# Nanobody replacements against a Campylobacter DnaJ domain-containing protein

The target was a DnaJ domain-containing protein from Campylobacter: KLRYEQIYDFNQKNKQENHQKQENKEFKITLEQAYEILQCQINDDFETIKKNYRKLAKEYHYDSLNSKEIPPKLLKIAQEMMRKINLAYEIIKQARGI

The starting nanobody, numbered sequentially along its chain, was: EVQLVESGGGVVQPGGSLRLSCVASRIPVSNKIMAWYRQTPGNQRDWLATIFLFGVKAYADSVKGRFTVSRDNAKNTVYLQMNSLRPEDTALYYCRDLRDDYWGQGTLVTVSS

Co-folded model of the target and the binder:
Amino acid sequence: KLRYEQIYDFNQKNKQENHQKQENKEFKITLEQAYEILQCQINDDFETIKKNYRKLAKEYHYDSLNSKEIPPKLLKIAQEMMRKINLAYEIIKQARGI
Amino acid sequence: EVQLVESGGGVVQPGGSLRLSCVASRIPVSNKIMAWYRQTPGNQRDWLATIFLFGVKAYADSVKGRFTVSRDNAKNTVYLQMNSLRPEDTALYYCRDLRDDYWGQGTLVTVSS
């Protein structure tokens, strides 16, 4: 049973352009989900959003995950979460015209 | 000072269940990567389970299907529900803040007749 080619595909497409694509999995994070990922409200000021983004990025960045006694699959999952966090931040910036 | 305090260990018969708790102070567990480990005398600590943001969880093969990690953000607590316990699950169980490398002092689980 297969799923999820997921955020990796999305990141590669989004680097070049940011138009409305619809339809395929690489862009399945909605604006509402982006706020949920960053633990923010839609009416928060951008400084709050940036602060939350930086806190989560620090938690999930590879360098902050010490490799001592950490199974390799956990590092891979953290990498995937970091991609989600980055994508959520970009989606919110785009929605706010930043 | 960050402090992690485990509780809920005890003596249980094979096939039984226990729920361990890890209460954190001075850090909110809601946005931390938290993990459970166990250790038997003379051995390294074994990773068991990790909970990430967004409800994402991972388990060691030895406990998959028997143990469940969860988080209650309102209580700032991480749980390990242990079912179908076996004598080889006897160990000192620790929670860990994975990124900042904080550990609790552990809670003892003994599974015996």
């Amino acid at each position: 049973k297969l799923r999820y080619e997921q955020i990796y595909d999305f990141n590669q497409k989004n680097k070049q352009e940011n138009h409305q694509k619809q339809e395929n999995k690489e862009f399945k994070i909605t604006l509402e989900q982006a706020y949920e990922i960053l633990q923010c409200q839609i009416n928060d000021d951008f400084e709050t959003i940036k602060k939350n983004y930086r806190k989560l990025a620090k938690e999930y960045h590879y360098d902050s995950l010490n490799s001592k006694e950490i199974p390799p699959k956990l590092l891979k999952i953290a990498q995937e979460m970091m991609r989600k966090i980055n994508l959520a931040y970009e989606i919110i910036k785009q929605a706010r015209g930043i | 000072e960050v402090q992690l305090v485990e509780s809920g260990g005890g003596v249980v018969q094979p096939g039984g269940s226990l729920r361990l708790s890890c209460v954190a102070s001075r850090i909110p567990v809601s946005n931390k990567i938290m993990a459970w480990y166990r250790q038997t005398p003379g051995n390294q600590r074994d990773w068991l389970a990790t909970i990430f943001l967004f409800g994402v969880k991972a388990y060691a093969d030895s406990v998959k299907g028997r143990f469940t990690v969860s988080r209650d953000n309102a209580k700032n607590t991480v749980y390990l529900q242990m079912n179908s316990l076996r004598p080889e699950d006897t160990a000192l169980y620790y929670c860990r803040d994975l990124r900042d490398d904080y550990w609790g002092q552990g809670t003892l689980v003994t599974v015996s007749s």

All structures and binding outcomes described here were computed rather than measured.

## A58G

Compared with the starting design, the binder carrying A58G showed a loss of predicted affinity. In CDR2, A58 had grazed target L74 and I77, whereas glycine reached only L74. The binder's framework also lost a hydrogen bond and a salt bridge to target E69, perhaps because glycine loosened the backbone.

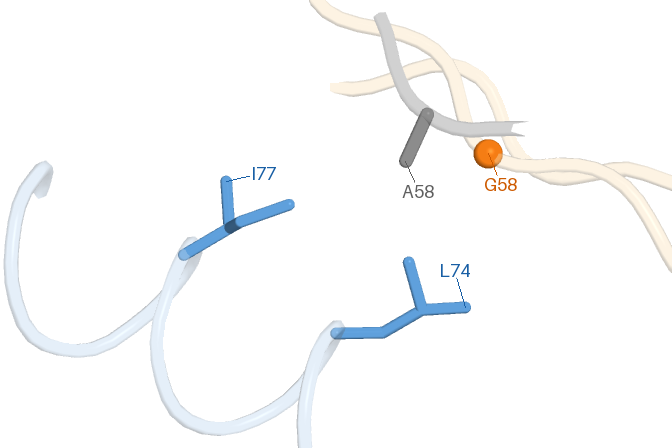
A58G is shown with the old side chain in gray, the new residue in orange and target L74 and I77 in blue. These views use one predicted model apiece and draw its polar contacts as dashes; a bond that most other predictions lack is treated as absent in the text.

## F52E

Predicted affinity for the F52E variant went down. The CDR2 phenylalanine had rested against target Y60, L74, I77 and A78, but glutamate kept only Y60, to which it hydrogen-bonded. A charged group probably suited this hydrophobic patch poorly.

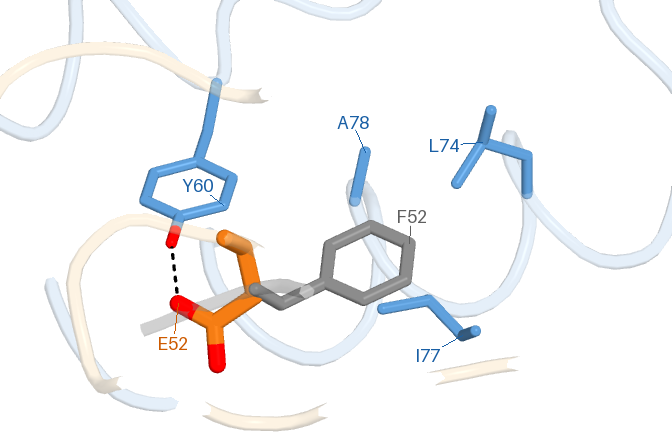
F52E is shown with target Y60, L74, I77 and A78.

## R99L

The next replacement, R99L, was predicted to hurt binding severely. In CDR3, arginine had lain against target K58, E59 and S64, while leucine met E59, L65 and K68. Binder I33 lost its hold on target E59 and L65, suggesting that leucine disturbed the neighbouring interface.

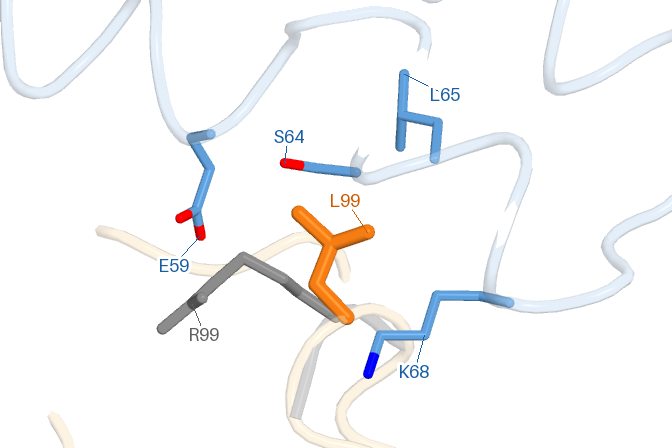
R99L is shown with target E59, S64, L65 and K68, the old binder overlaid on the new pose.

## N31F

In the predictions, the N31F variant seemed to bind more strongly than the starting design. Asparagine in CDR1 had touched only target K55, whereas phenylalanine spanned Q39, N52, K55 and L56, and binder S30 gained hydrogen bonds to Q39. This broader coverage apparently outweighed lost polar contacts with target E69. N31F was carried forward.

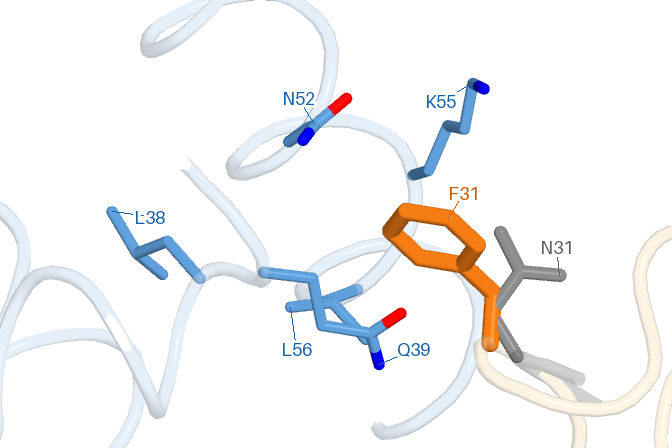
N31F is shown with target L38, Q39, N52, K55 and L56.

## I33F

In modelled binding, the I33F variant was greatly impaired relative to the N31F design. This CDR1 position kept its contacts with target E59, Y60 and L65, but binder S30 and F31 lost target Q39. The bulkier ring may have displaced the loop.

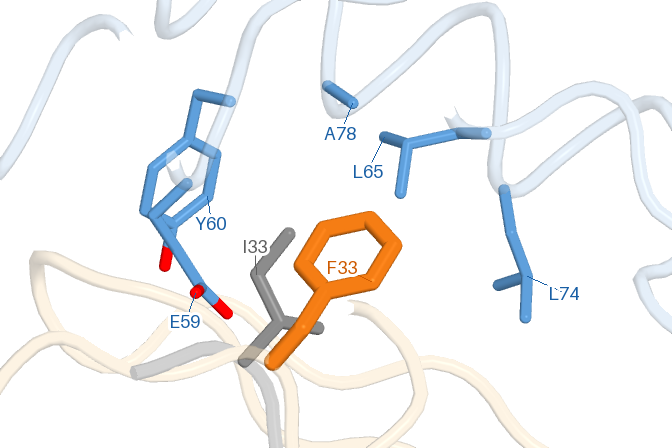
I33F is shown with target E59, Y60, L65, L74 and A78.

## Y59K

Compared with the best design so far, the binder carrying Y59K showed essentially no change in predicted affinity and was not retained. This CDR2 position bonded to target K73 through its backbone, which lysine could do equally well.

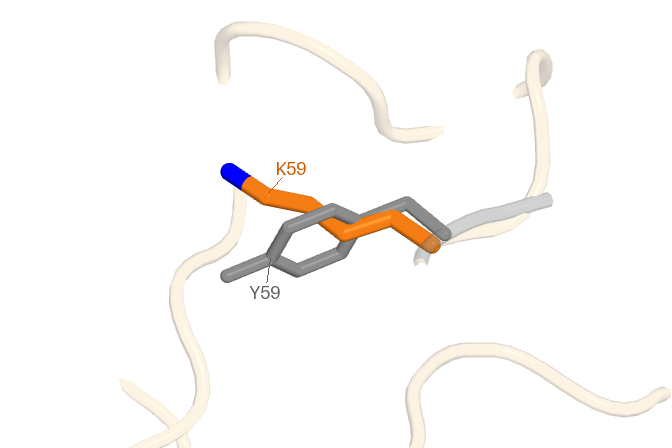
Y59K is shown with no target residue close enough to draw.

## S30T, T50Q, F52M and V56A

Predicted affinity for the variant combining S30T, T50Q, F52M and V56A fell sharply. Binder S30 had bonded to target Q39, and the three CDR2 residues had covered hydrophobic surface including target L74 and M81. The variant could not be placed reliably, so no single replacement could be blamed.

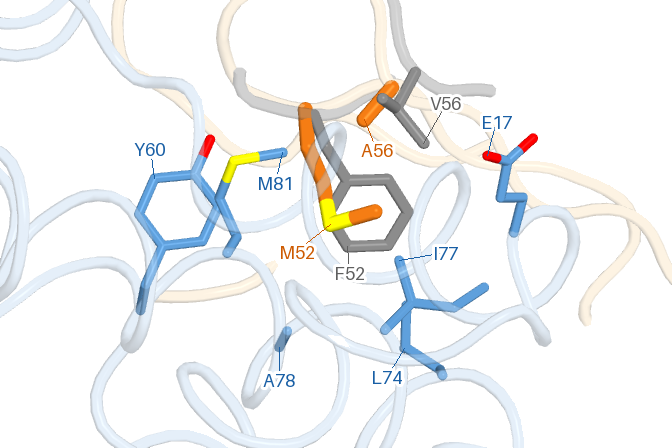
F52M and V56A are shown with target Y60, L74, I77, A78 and M81.

## K32D, F52N, L98E and R99Y

Together, K32D, F52N, L98E and R99Y were predicted to weaken binding greatly, and the binding geometry was uncertain. K32D reversed the charge that had paired with target E59, while F52N and L98E put polar groups where hydrophobic ones had met target L74 and I70. Any of the replacements might have contributed.

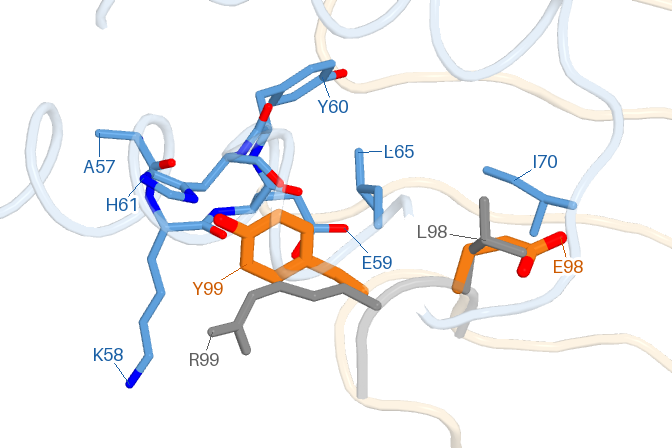
R99Y and L98E are overlaid on the earlier design's pose, near target K58, E59, L65 and I70.

## Y59I

The Y59I variant was predicted to bind about as strongly as the best design so far and was not kept. Isoleucine lost the backbone hydrogen bond to target K73, as binder W47 lost its packing there, suggesting that these contacts contributed little.

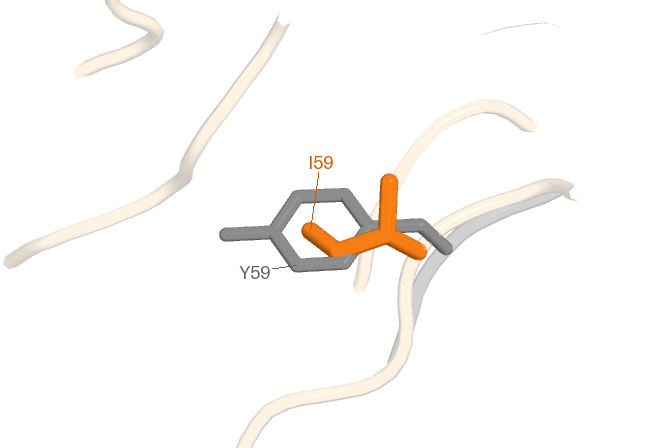
Y59I is shown with no target residue within drawing range.

## S30T, T50K, K57H and L98I

With S30T, T50K, K57H and L98I, computed binding was severely impaired, and no dependable complex emerged. Binder K57 had lacked a steady partner, while S30, T50 and L98 had met target Q39, L74 and I70, respectively. A lysine beside hydrophobic L74 was one plausible liability, although this step did not isolate it.

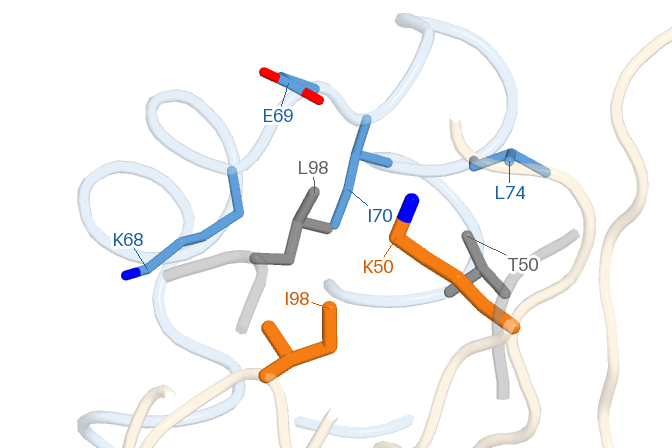
T50K and L98I are shown with target K68, E69, I70 and L74.

## V56H

Against the best design so far, the binder carrying V56H lost predicted affinity. Both side chains at this CDR2 position lay against target M81, so the contacts did not explain the loss. Methionine may favor a smaller, nonpolar neighbour.

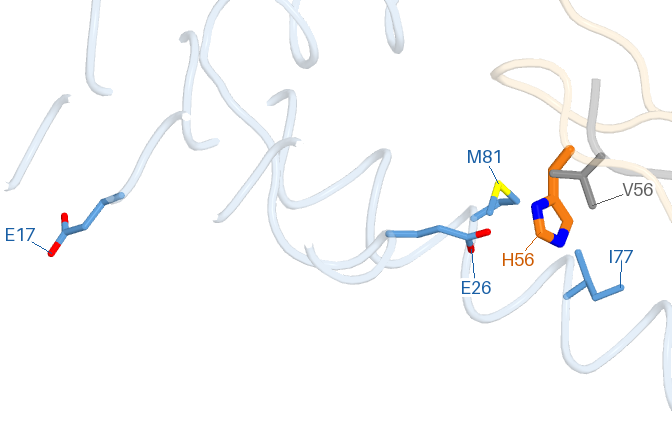
V56H is shown with target E17, E26, I77 and M81.

## F31N, I33K, F52M and R99N

Predicted affinity for the variant with F31N, I33K, F52M and R99N dropped steeply. The set undid the earlier gain at binder position 31 and introduced a charge where I33 had met target Y60 and L65. Both could have mattered, but the new contacts could not be assigned with confidence.

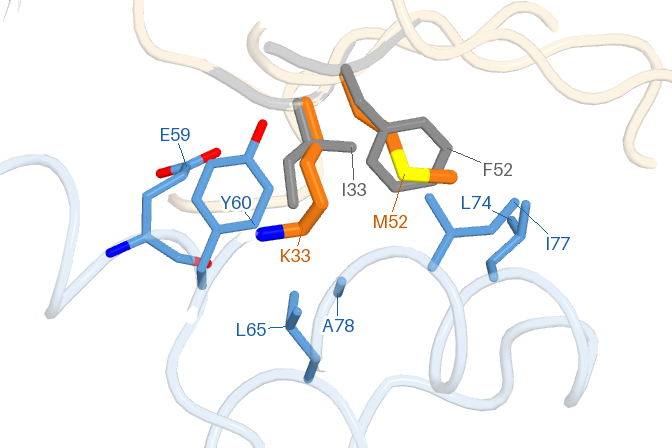
I33K and F52M are overlaid on the earlier design's pose, near target E59, Y60, L65 and L74.

## T50G, V56A, L98N and R99A

The combination of T50G, V56A, L98N and R99A was predicted to hurt binding badly. Binder G50 lost target L74, and A56, N98 and A99 only brushed the surface around target M81, I70 and E59. Packing thinned across both CDR2 and CDR3, probably at a cumulative cost.

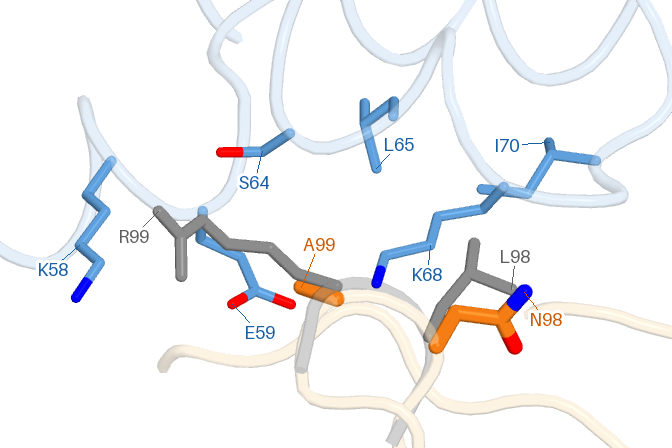
R99A and L98N are shown with target K58, E59, K68 and I70.

## R99T

As modelled, the R99T variant appeared to bind more strongly than the best design so far. Arginine had bonded to the backbone of target K58 but also sat near its positive charge. Threonine hydrogen-bonded to target E59, nestled against S64 and L65, and kept the backbone bond to K68. Since leucine had also removed the charge, yet fared badly in the starting design, a compact polar group was the likelier advantage. R99T was carried forward with N31F.

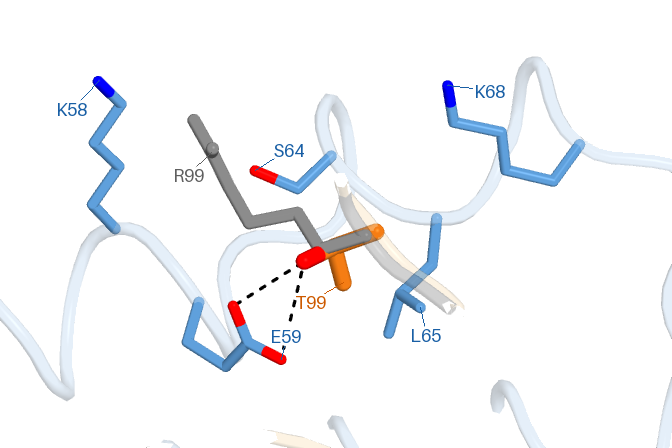
R99T is shown with target K58, E59, S64, L65 and K68.

## S30G, F52H, F54V and T99Q

For the variant with S30G, F52H, F54V and T99Q, expected binding was greatly impaired. The set removed the serine hydroxyl beside target Q39, altered both CDR2 phenylalanines and replaced the threonine bonded to target E59. Without a trustworthy model of the complex, the cause remained unresolved.

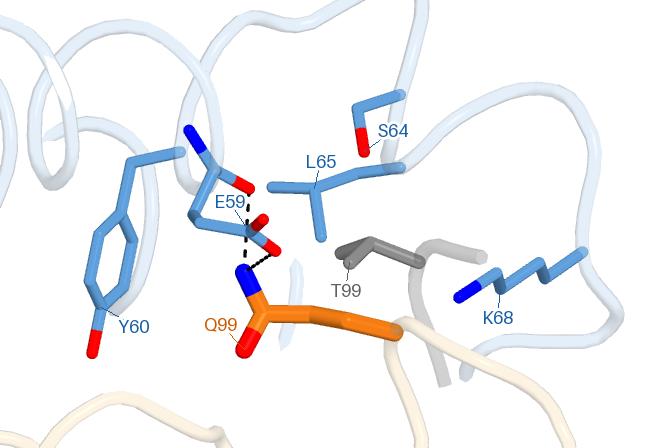
T99Q is shown with target E59, Y60, S64, L65 and K68.

## F52M, L53I, F54Y and V56T

Relative to the best design so far, the binder carrying F52M, L53I, F54Y and V56T showed lower predicted affinity. Within CDR2, M52 kept the partners of phenylalanine, I53 stayed on target L56 and Y60, Y54 bonded to the backbone of target I37, and T56 moved from target M81 to I77. Binder W47 lost target K73 and L74, so these modest replacements may together have shifted the framework.

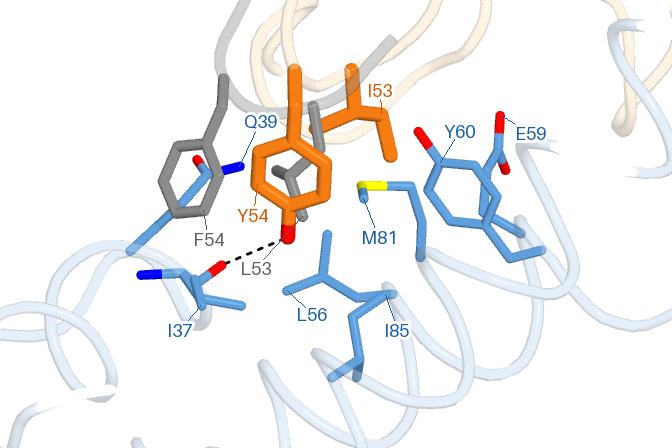
F54Y and L53I are shown with target I37, L56, Y60, M81 and I85.

## K32H

Predicted affinity for the K32H variant went down sharply. The CDR1 lysine had formed a salt bridge with target E59, which the shorter, mostly neutral histidine scarcely reached. This charge pair therefore appeared to be an important anchor.

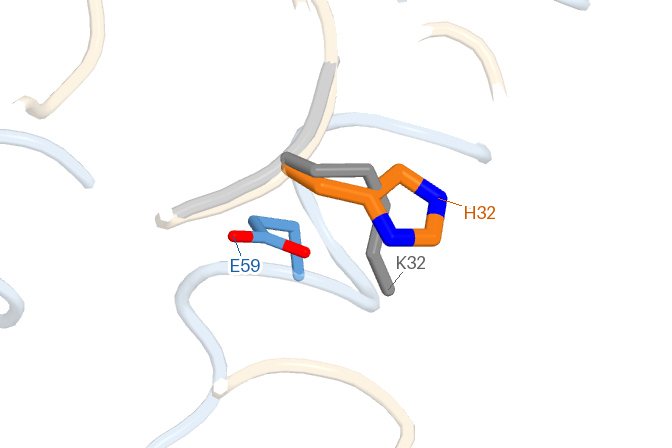
K32H is shown with target E59, the old binder overlaid on the new pose.

## L53P, F54N, L98I and T99E

Taken together, L53P, F54N, L98I and T99E were predicted to help binding. In CDR2, P53 still rested on target L56 and Y60 but lost the backbone bond to Y60, and N54 met target M81 in place of E36, I37 and K84. In CDR3, I98 contacted target K68 and I70, while E99 gained a salt bridge with target K58 and a hydrogen bond to S64. These may have offset the nearby negative charge of target E59, although no replacement could be credited alone. All four were carried forward.

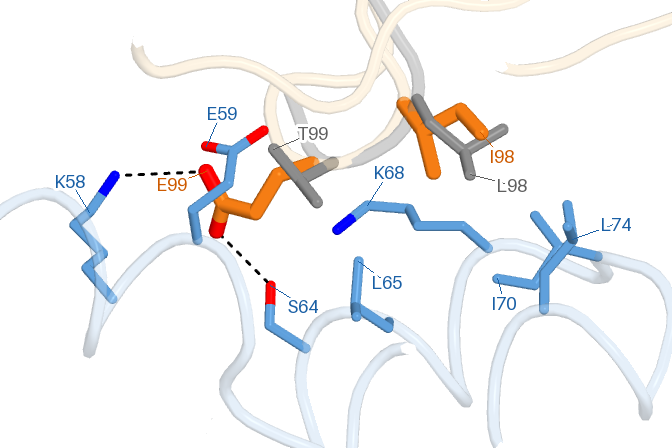
T99E and L98I are shown with target K58, E59, S64, K68 and I70.

## E99Q

The E99Q variant seemed, by prediction, to bind about as strongly as the best design so far. Glutamine gave up the salt bridge but avoided repulsion from target E59, and it hydrogen-bonded to target S64, K68 and the backbone of K58 and E59. A negative charge thus appeared dispensable here, though E99 was retained.

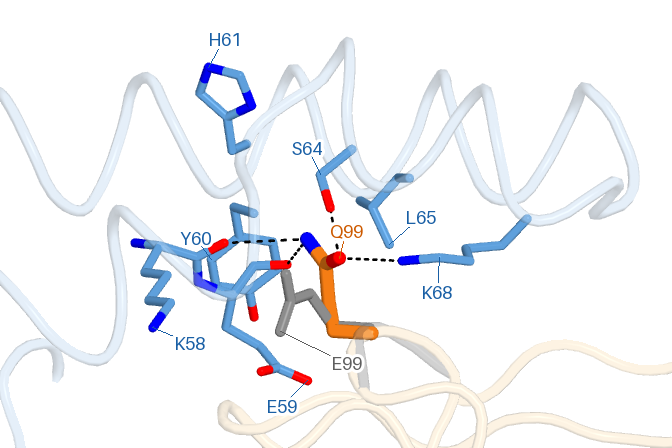
E99Q is shown with target K58, E59, S64, L65 and K68.

## The final design and the target's preferences

The best design overall carried N31F, L53P, F54N, L98I and R99E. It had a confidently modelled interface and was predicted to bind far better than the starting nanobody.

Its sequence was: EVQLVESGGGVVQPGGSLRLSCVASRIPVSFKIMAWYRQTPGNQRDWLATIFPNGVKAYADSVKGRFTVSRDNAKNTVYLQMNSLRPEDTALYYCRDIEDDYWGQGTLVTVSS

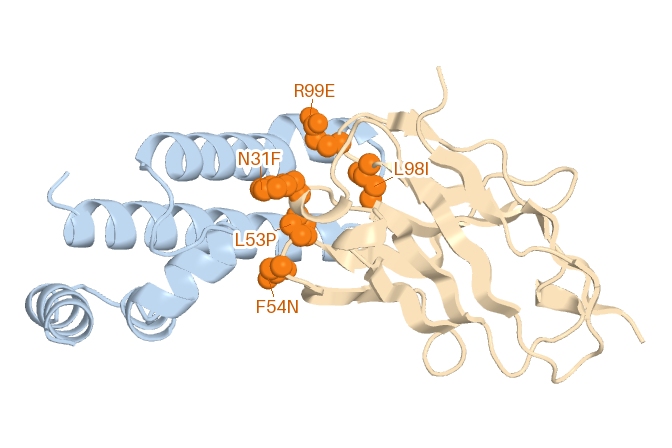
The final complex is shown with the target in pale blue, the binder in pale orange and side chains that differ from the start as orange spheres.

In CDR1, the predictions favored an aromatic residue at 31 against target Q39, N52, K55 and L56, a lysine at 32 paired with target E59, and isoleucine over a bulkier ring at 33. In CDR2, they favored phenylalanine at 52 on the hydrophobic patch of target Y60, L74, I77 and A78. In CDR3, they favored a branched hydrophobic residue at 98 beside target I70 and a hydrogen-bonding threonine, glutamate or glutamine at 99 near target S64. Binder position 59 tolerated both replacements tried, while P53 and N54 were supported only as part of a combination.

The predictions disfavored glutamate at binder position 52, histidine at 32 or 56, glycine at 58, leucine at 99, and trimming several interface side chains at once.